The target was an HMA domain-containing protein from Cytophagales.

Target sequence: MHIGTHALDILVFKTSVHSPSDVVRLEDLLETDDRILRWNVDLEDVDKVLRIVSNTLTAPDVIRLLGAKGFTCEELPD

Starting nanobody (VHH), numbered sequentially along the chain: EVQLVESGGGLVQAGGSLRLSCVASGIPIRIEVLAWYRQPPGNERDWVATIAKSVRKYADSVKGRFTVSRDNAKNTLYLQMNSLEPEDTATYYCWDIFYDIWGQGTLVTVSS

Structure prediction before any mutation:
């Protein structure tokens, strides 16, 4: 939730995603969930950073979603 | 390179209507999270509206009067402004939230 604006926030995570095949599995997971409005993953970052925009999901929700598919997922500050 | 270019601003009398355009290049607008902001003279930028997939959100001050939409074929974001009031006078900007890219702005002046 954006302070005083109602604009959508970006949720940011460190993940265990490390290969292009992991990205395909992640795409299958994220593209079938209507609550996910936009996402990307930065494989060039050592932390394999996942960015997600949602109007309904919280960081714990995303952690559970990825965990169910065998990915570790930890919210990054800011 | 990602660019956003606003147009359609101008002078309009109170009660009138105006449609702003924001043409995107370097990104497909279909998948983006985009917002309209406005900066009244001498003030900070205020949020107006956000569009993401099927989600549309509006500031309370513009609900019922403004509508955000997009045309994916033209890669363009729109802001339809109806029942304009002098308080709507501002420079209007479009913003890609995900990449933090702003357009140059288009001035809207609403006269009484």
């Amino acid at each position: 939730m954006h302070i005083g604006t109602h604009a959508l926030d970006i949720l940011v995570f460190k993940t265990s995603v490390h290969s292009p095949s992991d990205v395909v599995r992640l795409e299958d997971l994220l593209e079938t969930d209507d609550r996910i409005l936009r996402w990307n993953v930065d494989l060039e970052d050592v932390d394999k950073v996942l960015r997600i925009v949602s109007n309904t999901l919280t960081a714990p929700d995303v952690i559970r979603l990825l965990g169910a598919k065998g990915f570790t997922c930890e919210e990054l500050p800011d | 390179e990602v660019q956003l270019v606003e147009s359609g601003g101008g002078l309009v009398q109170a009660g009138g209507s105006l449609r702003l355009s924001c043409v995107a290049s370097g990104i497909p607008i279909r998948i983006e999270v985009l917002a309209w902001y406005r900066q009244p003279p001498g003030n900070e930028r205020d949020w107006v509206a956000t569009i993401a997939k099927s989600v549309r959100k509006y500031a309370d001050s513009v609900k019922g009067r403004f509508t955000v939409s997009r045309d994916n074929a033209k890669n363009t974001l729109y802001l339809q402004m109806n029942s304009l009031e002098p308080e709507d006078t501002a420079t209007y900007y479009c913003w890609d939230i995900f990449y933090d890219i702003w357009g140059q702005g288009t001035l809207v002046t609403v006269s009484s």

All structures and binding outcomes here are computational predictions, and none has been measured.

## Step 1: Ile31Ser

Ile31Ser, in the binder's CDR1 loop, left the modelled interface about the same, so the starting design remained the running best. Ile31 had hydrogen-bonded through its backbone to target Arg38, whereas the smaller, polar serine only grazed Arg38 and neighboring Leu37. Neither that bond nor the hydrophobic side chain appeared to be essential.

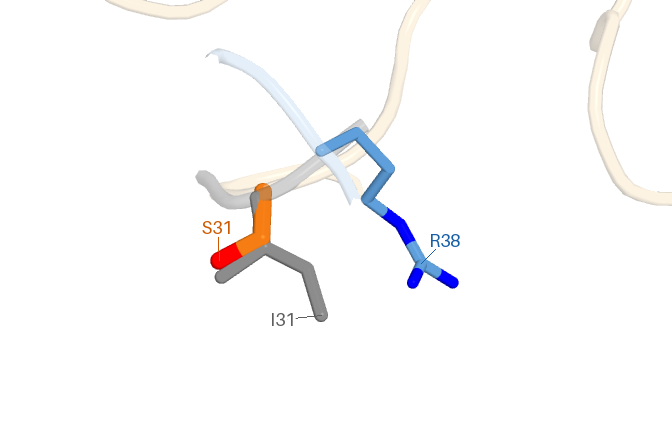
Ile31Ser beside target Arg38, with the old side chain in gray, the new one in orange and the target in blue. In every panel, a dashed line is a polar contact in that particular model; the text goes by what most predictions agree on, which may be fewer bonds.

## Step 2: Val33Ile + Ile97Tyr + Tyr99Trp

The calculation disfavored Val33Ile + Ile97Tyr + Tyr99Trp, and the set was dropped. In CDR1, Val33 had rested against target Arg38 and Val53. In CDR3, Ile97 had brushed target Leu8 and Ile10, and Tyr99 had hydrogen-bonded to target Arg38. With all three enlarged, the binder could not be placed reliably. Crowding was a possible cause, but no single mutation could be blamed.

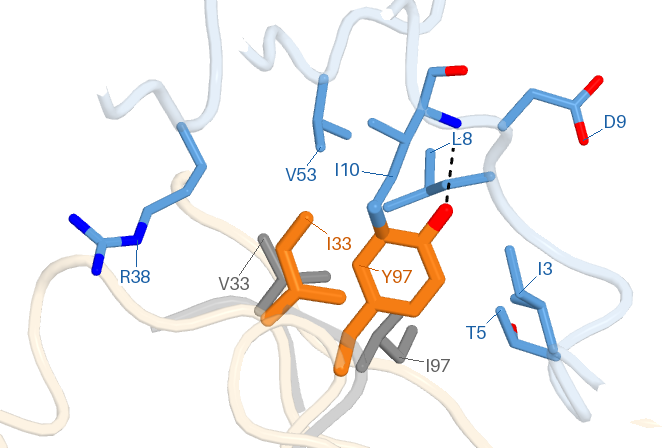
Val33Ile and Ile97Tyr, with target residues including Leu8, Ile10, Arg38 and Val53.

## Step 3: Phe98Val

With Phe98Val in CDR3, the modelled interface deteriorated. The phenylalanine had lain across a broad target patch formed by Ile10, Arg38, Trp39, Asn40, Arg51 and Val53. The variant had no dependable binding geometry, probably because a short, branched valine cannot cover the surface that an aromatic ring does.

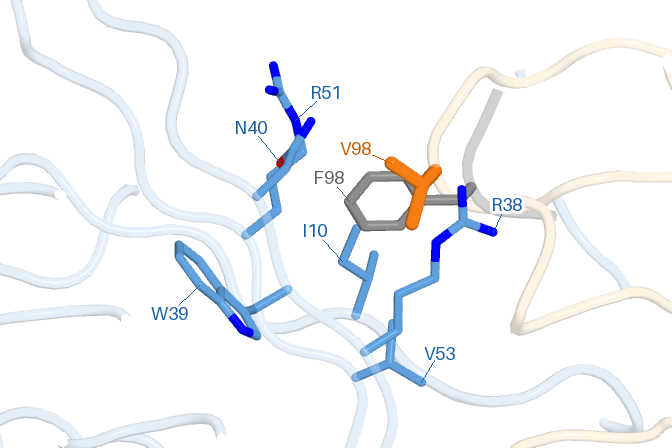
Phe98Val among target Ile10, Arg38, Trp39, Asn40, Arg51 and Val53.

## Step 4: Ala52Gly

Ala52Gly, in CDR2, was disfavored by the calculation. Alanine had sat against target Leu37, and without its methyl group the binder's placement became uncertain. Glycine may have both removed a small hydrophobic contact and loosened the loop.

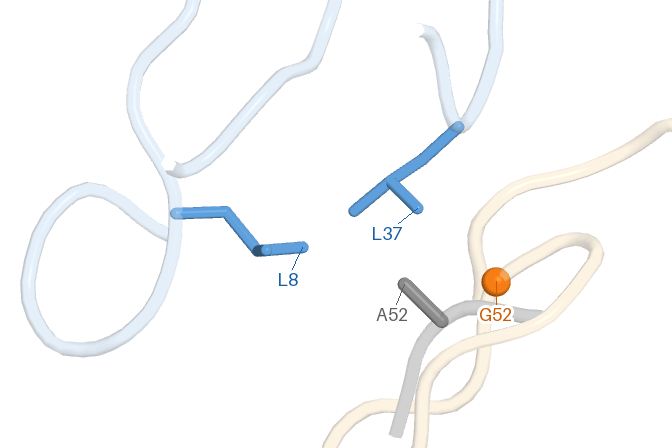
Ala52Gly near target Leu8 and Leu37.

## Step 5: Thr50Arg

Thr50Arg, also in CDR2, made the modelled interface deteriorate. Threonine had packed against target Leu8, but no trustworthy arrangement emerged with arginine. A long, charged side chain was probably a poor match for that nonpolar neighbor. The starting design was still the running best.

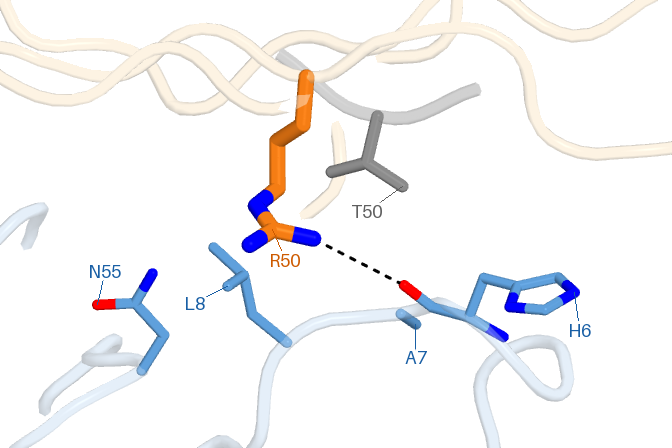
Thr50Arg with target His6, Ala7, Leu8 and Asn55.

## Step 6: Arg56Ile + Ile97Gln + Phe98Trp

Arg56Ile + Ile97Gln + Phe98Trp was favored by the calculation and became the running best. Position 56, in CDR2, had no persistent target contact before or after. Where Ile97 had only skimmed the surface, Gln97 packed against target Ala7 and Leu8 and hydrogen-bonded to the Leu8 backbone, a role that suits a neutral amide. Trp98 kept phenylalanine's contacts with target Arg38, Trp39, Asn40, Arg51 and Val53, though not Ile10.

Elsewhere, binder Tyr37 and Trp102 gained contact with target Ile3, and binder Trp95 with target Ala7, while binder Lys57 lost its hold on target Leu8. A broader grip on the target's N-terminal segment plausibly explained the gain, but the credit could not be divided among the three mutations.

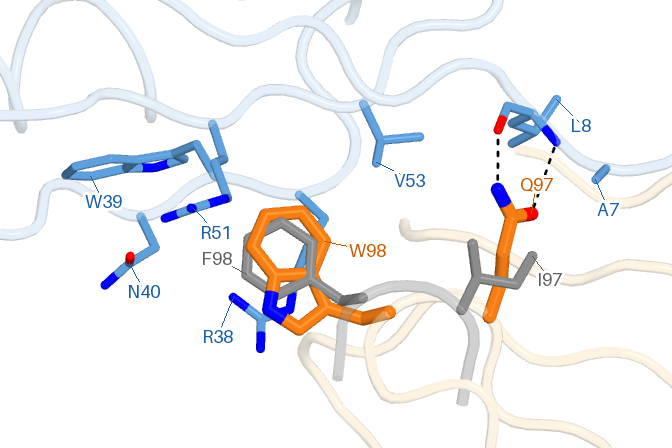
Ile97Gln and Phe98Trp with target Ala7, Leu8, Arg38, Trp39, Asn40, Arg51 and Val53.

## Step 7: Ala52Leu

The modelled interface deteriorated sharply with Ala52Leu. Alanine had fitted against target Leu37, while the leucine variant yielded no convincing complex. Since glycine had also been disfavored, this position seemed to need a particular size, with room for a methyl group and little more.

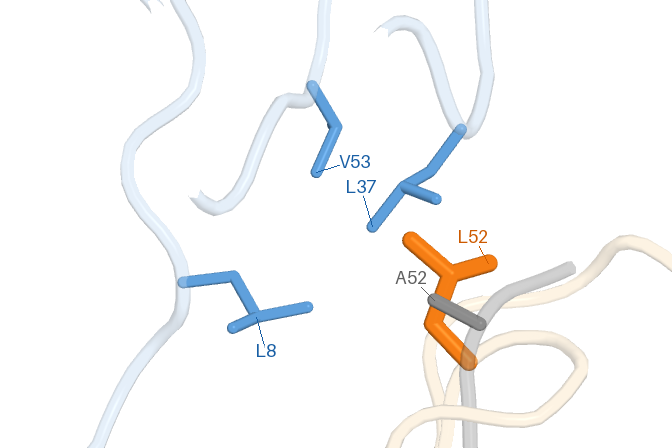
Ala52Leu beside target Leu8, Leu37 and Val53.

## Step 8: Val55Leu

Val55Leu, in CDR2, improved the modelled interface and was carried forward in the running best. Valine had packed only against target Leu37. Leucine kept that contact and also reached target Leu8 and Asn55, suggesting that its extra length covered more of this largely hydrophobic surface.

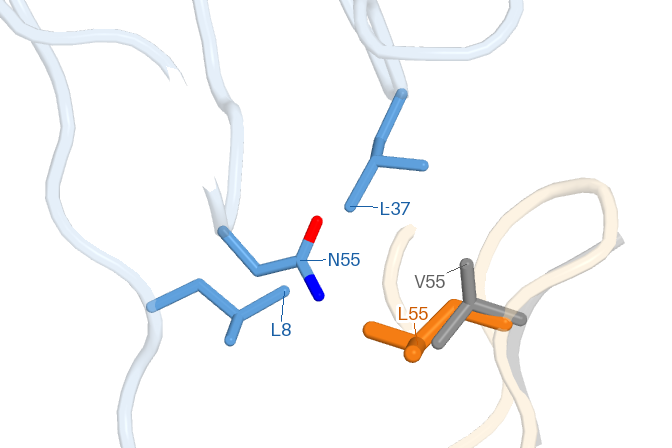
Val55Leu with target Leu8, Leu37 and Asn55.

## Step 9: Glu32Met

The calculation was essentially indifferent to Glu32Met in CDR1, and the mutation was not kept. Glutamate had formed a salt bridge with target Arg38, which the uncharged methionine met only lightly. Meanwhile, binder Tyr99 regained a hydrogen bond to that arginine, which may have offset the loss.

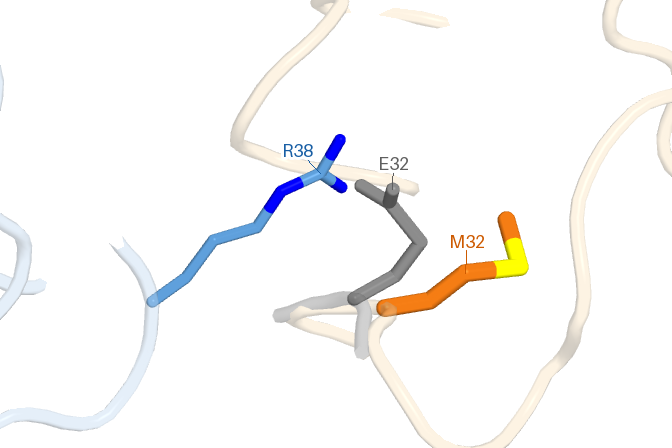
Glu32Met next to target Arg38.

## Step 10: Ala52Glu

Ala52Glu was strongly disfavored by the calculation. It replaced the methyl group touching target Leu37 with a longer, negatively charged side chain, and the binder's position was no longer well defined. Both the added bulk and the cost of burying a charge could have contributed.

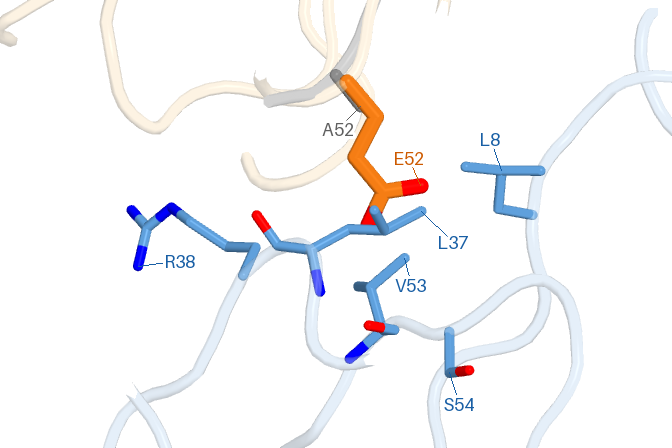
Ala52Glu laid onto the earlier design's pose, with target Leu8, Leu37, Arg38, Val53 and Ser54.

## Step 11: Gln97Asp

Gln97Asp caused a large deterioration in the modelled interface. Glutamine had lain against target Ala7 and Leu8 and bonded to the Leu8 backbone, but the variant's contacts could not be established. Aspartate is shorter, is charged and lacks the amide's hydrogen-bond donor, so it probably could not reproduce that fit.

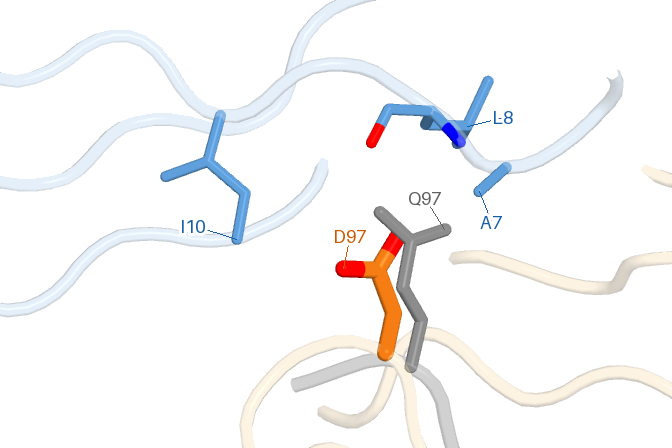
Gln97Asp near target Ala7, Leu8 and Ile10.

## Step 12: Tyr99Gly

The calculation disfavored Tyr99Gly. In the running best, Tyr99 had made only glancing contact with target Arg38, and glycine made no lasting contact at all. So small a difference did not readily explain the outcome, though glycine may have left CDR3 too flexible next to binder Trp98.

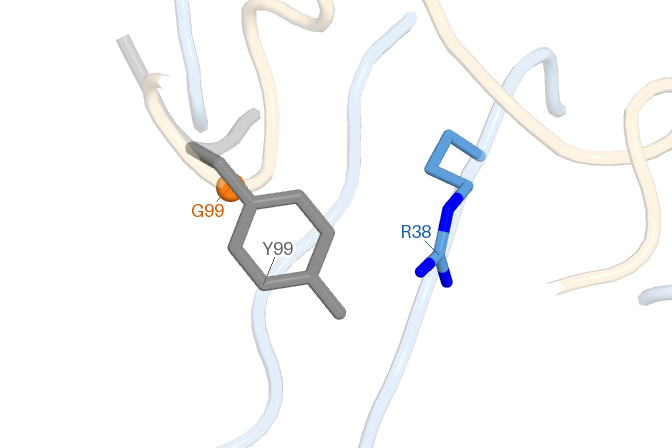
Tyr99Gly beside target Arg38.

## Step 13: Lys53Asp

With Lys53Asp in CDR2, the modelled interface deteriorated greatly. Lysine had hydrogen-bonded to the backbone of target Asp33 and Ile36 while lying along Leu37. The aspartate variant could not be positioned with confidence. Its short, acidic side chain cannot donate to backbone carbonyls, and nearby target Glu31, Asp33 and Asp34 may have repelled it.

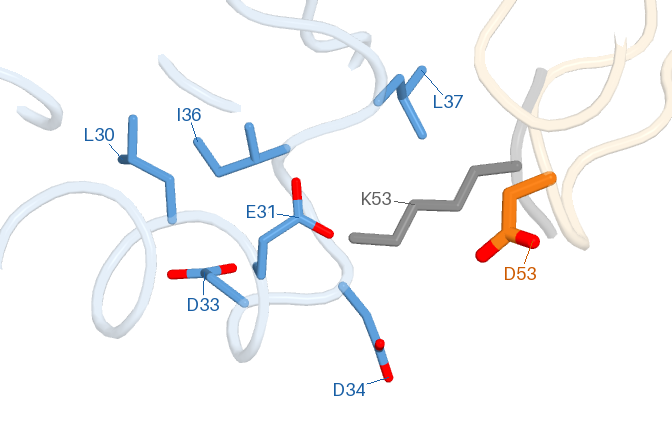
Lys53Asp superimposed on the earlier design's pose, with target Leu30, Glu31, Asp33, Asp34, Ile36 and Leu37.

## Step 14: Val33Pro

The calculation favored Val33Pro, which joined the running best. By this stage Val33 had been touching target Leu8 and Val53, and proline touched Arg38 and Val53 instead. Binder Ile31 lost its backbone hydrogen bond to target Arg38, and binder Leu55 lost contact with target Leu8. The contacts alone therefore did not account for the gain. Proline's ring restricts the backbone and may have held CDR1 in a suitable shape.

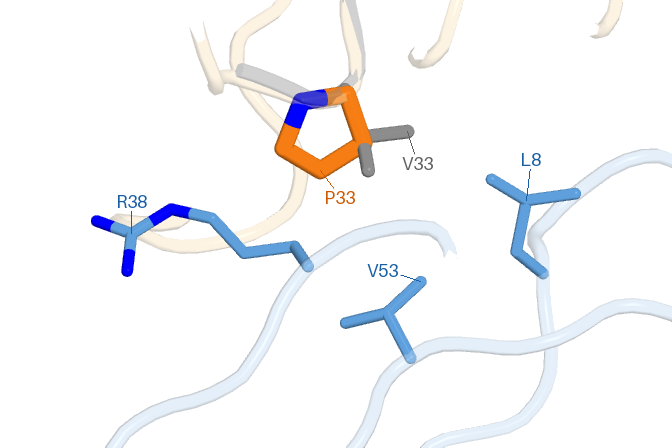
Val33Pro with target Leu8, Arg38 and Val53.

## Step 15: Trp98Ser

Trp98Ser was heavily disfavored by the calculation. Tryptophan had covered target Arg38, Trp39, Asn40, Arg51 and Val53, with its backbone hydrogen-bonded to Arg51. Serine left the binder without a credible placement. Like valine earlier, it pointed to a need for a large aromatic surface here.

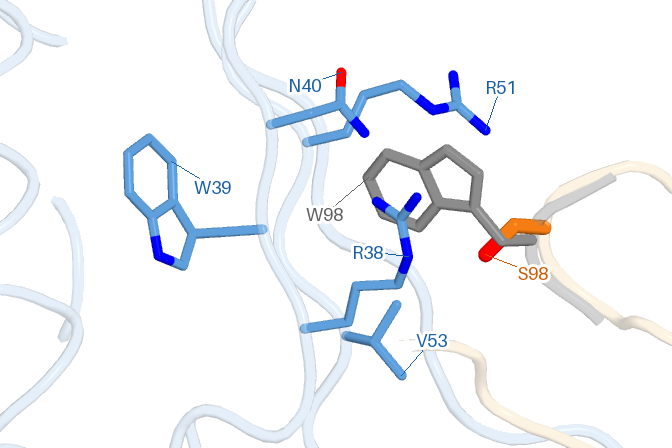
Trp98Ser among target Arg38, Trp39, Asn40, Arg51 and Val53.

## Step 16: Ala52Asp

The modelled interface deteriorated severely with Ala52Asp. Alanine's contact with target Leu37 gave way to an uncertain complex. Although shorter than glutamate, aspartate still brought bulk and charge to what appeared to be a tight, nonpolar spot.

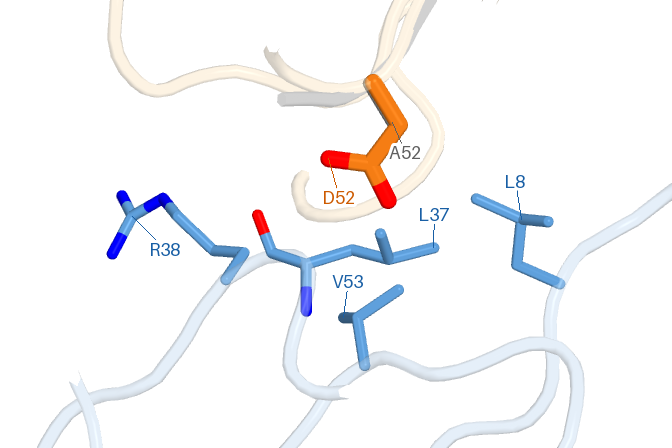
Ala52Asp overlaid on the earlier design's pose, with target Leu8, Leu37, Arg38 and Val53.

## Step 17: Thr50Gly + Lys53Thr + Leu55Pro

The calculation strongly disfavored Thr50Gly + Lys53Thr + Leu55Pro, all in CDR2. Thr50 had by now only brushed target Leu8, but Lys53 had bonded to the backbone of target Asp33 and Ile36, and Leu55 had rested on target Leu37 and Asn55. No reliable model of the new contacts emerged. Lost reach or a distorted loop could have been responsible, and the three effects could not be separated.

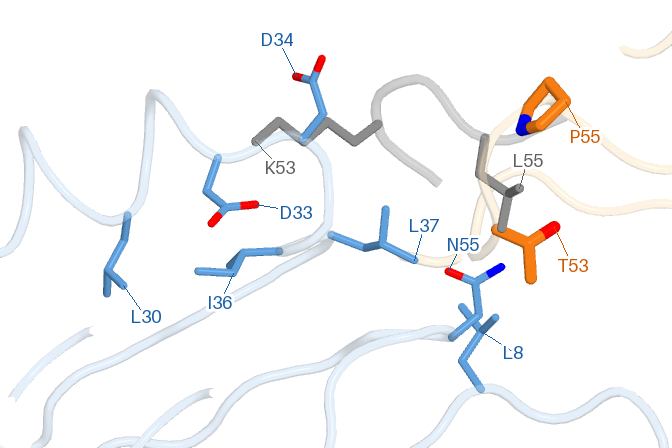
Lys53Thr and Leu55Pro laid onto the earlier design's pose, with target residues including Asp33, Ile36, Leu37 and Asn55.

## Step 18: Glu32Ser + Gln97Ile + Trp98Phe

Glu32Ser + Gln97Ile + Trp98Phe made the modelled interface deteriorate sharply. The set removed the glutamate that paired with target Arg38 and the glutamine that bonded to the backbone of target Leu8, and it shrank the ring at position 98. The binder's placement became doubtful. Because positions 97 and 98 had reverted to their starting residues, the result was consistent with a role for that pair in step 6, although Glu32Ser could also have contributed.

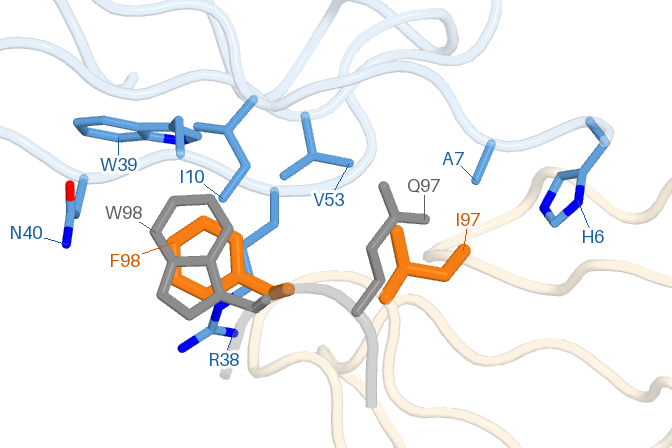
Gln97Ile and Trp98Phe with target His6, Ala7, Ile10, Arg38, Trp39, Asn40 and Val53.

## The final design

The best design overall came from step 14 and carried Val33Pro + Val55Leu + Arg56Ile + Ile97Gln + Phe98Trp. The calculation strongly favored it over the starting nanobody, although confidence in its predicted interface was only moderate.

Final sequence: EVQLVESGGGLVQAGGSLRLSCVASGIPIRIEPLAWYRQPPGNERDWVATIAKSLIKYADSVKGRFTVSRDNAKNTLYLQMNSLEPEDTATYYCWDQWYDIWGQGTLVTVSS

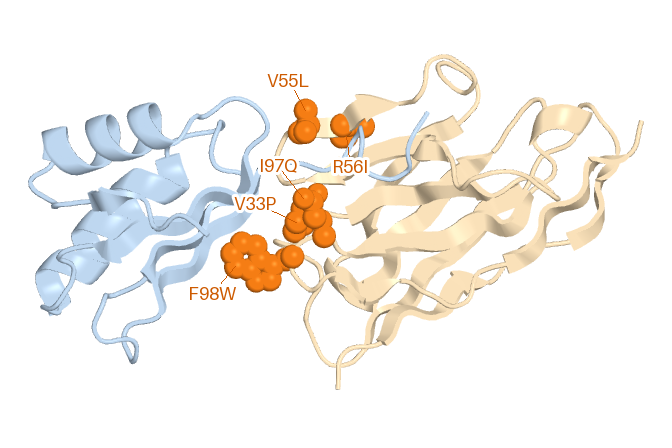
The whole final complex, with the target in pale blue, the binder in pale orange and the side chains that differ from the start as orange spheres.

## What the predictions favored

In the binder's CDR3, the predictions favored a large aromatic residue at 98, spread over the target strands bearing Arg38 to Asn40, Arg51 and Val53. Beside it they favored glutamine at 97, a neutral side chain able to reach the backbone of target Leu8. Binder Tyr37, Arg45, Trp47, Trp95 and Trp102 completed the contact with the target's N-terminal segment, but were never varied.

In CDR2, the preferred residues gathered around target Leu37: a small alanine at 52, a long hydrogen-bond donor in lysine at 53, and a hydrophobic leucine at 55. In CDR1, proline was preferred to valine at 33, while positions 31 and 32 each tolerated the one single mutation tried.

The predictions argued against small side chains at binder position 98, negative charge at 52, 53 or 97, arginine at 50 and glycine at 99. Position 52 appeared especially restrictive, since both shrinking and enlarging its alanine were disfavored.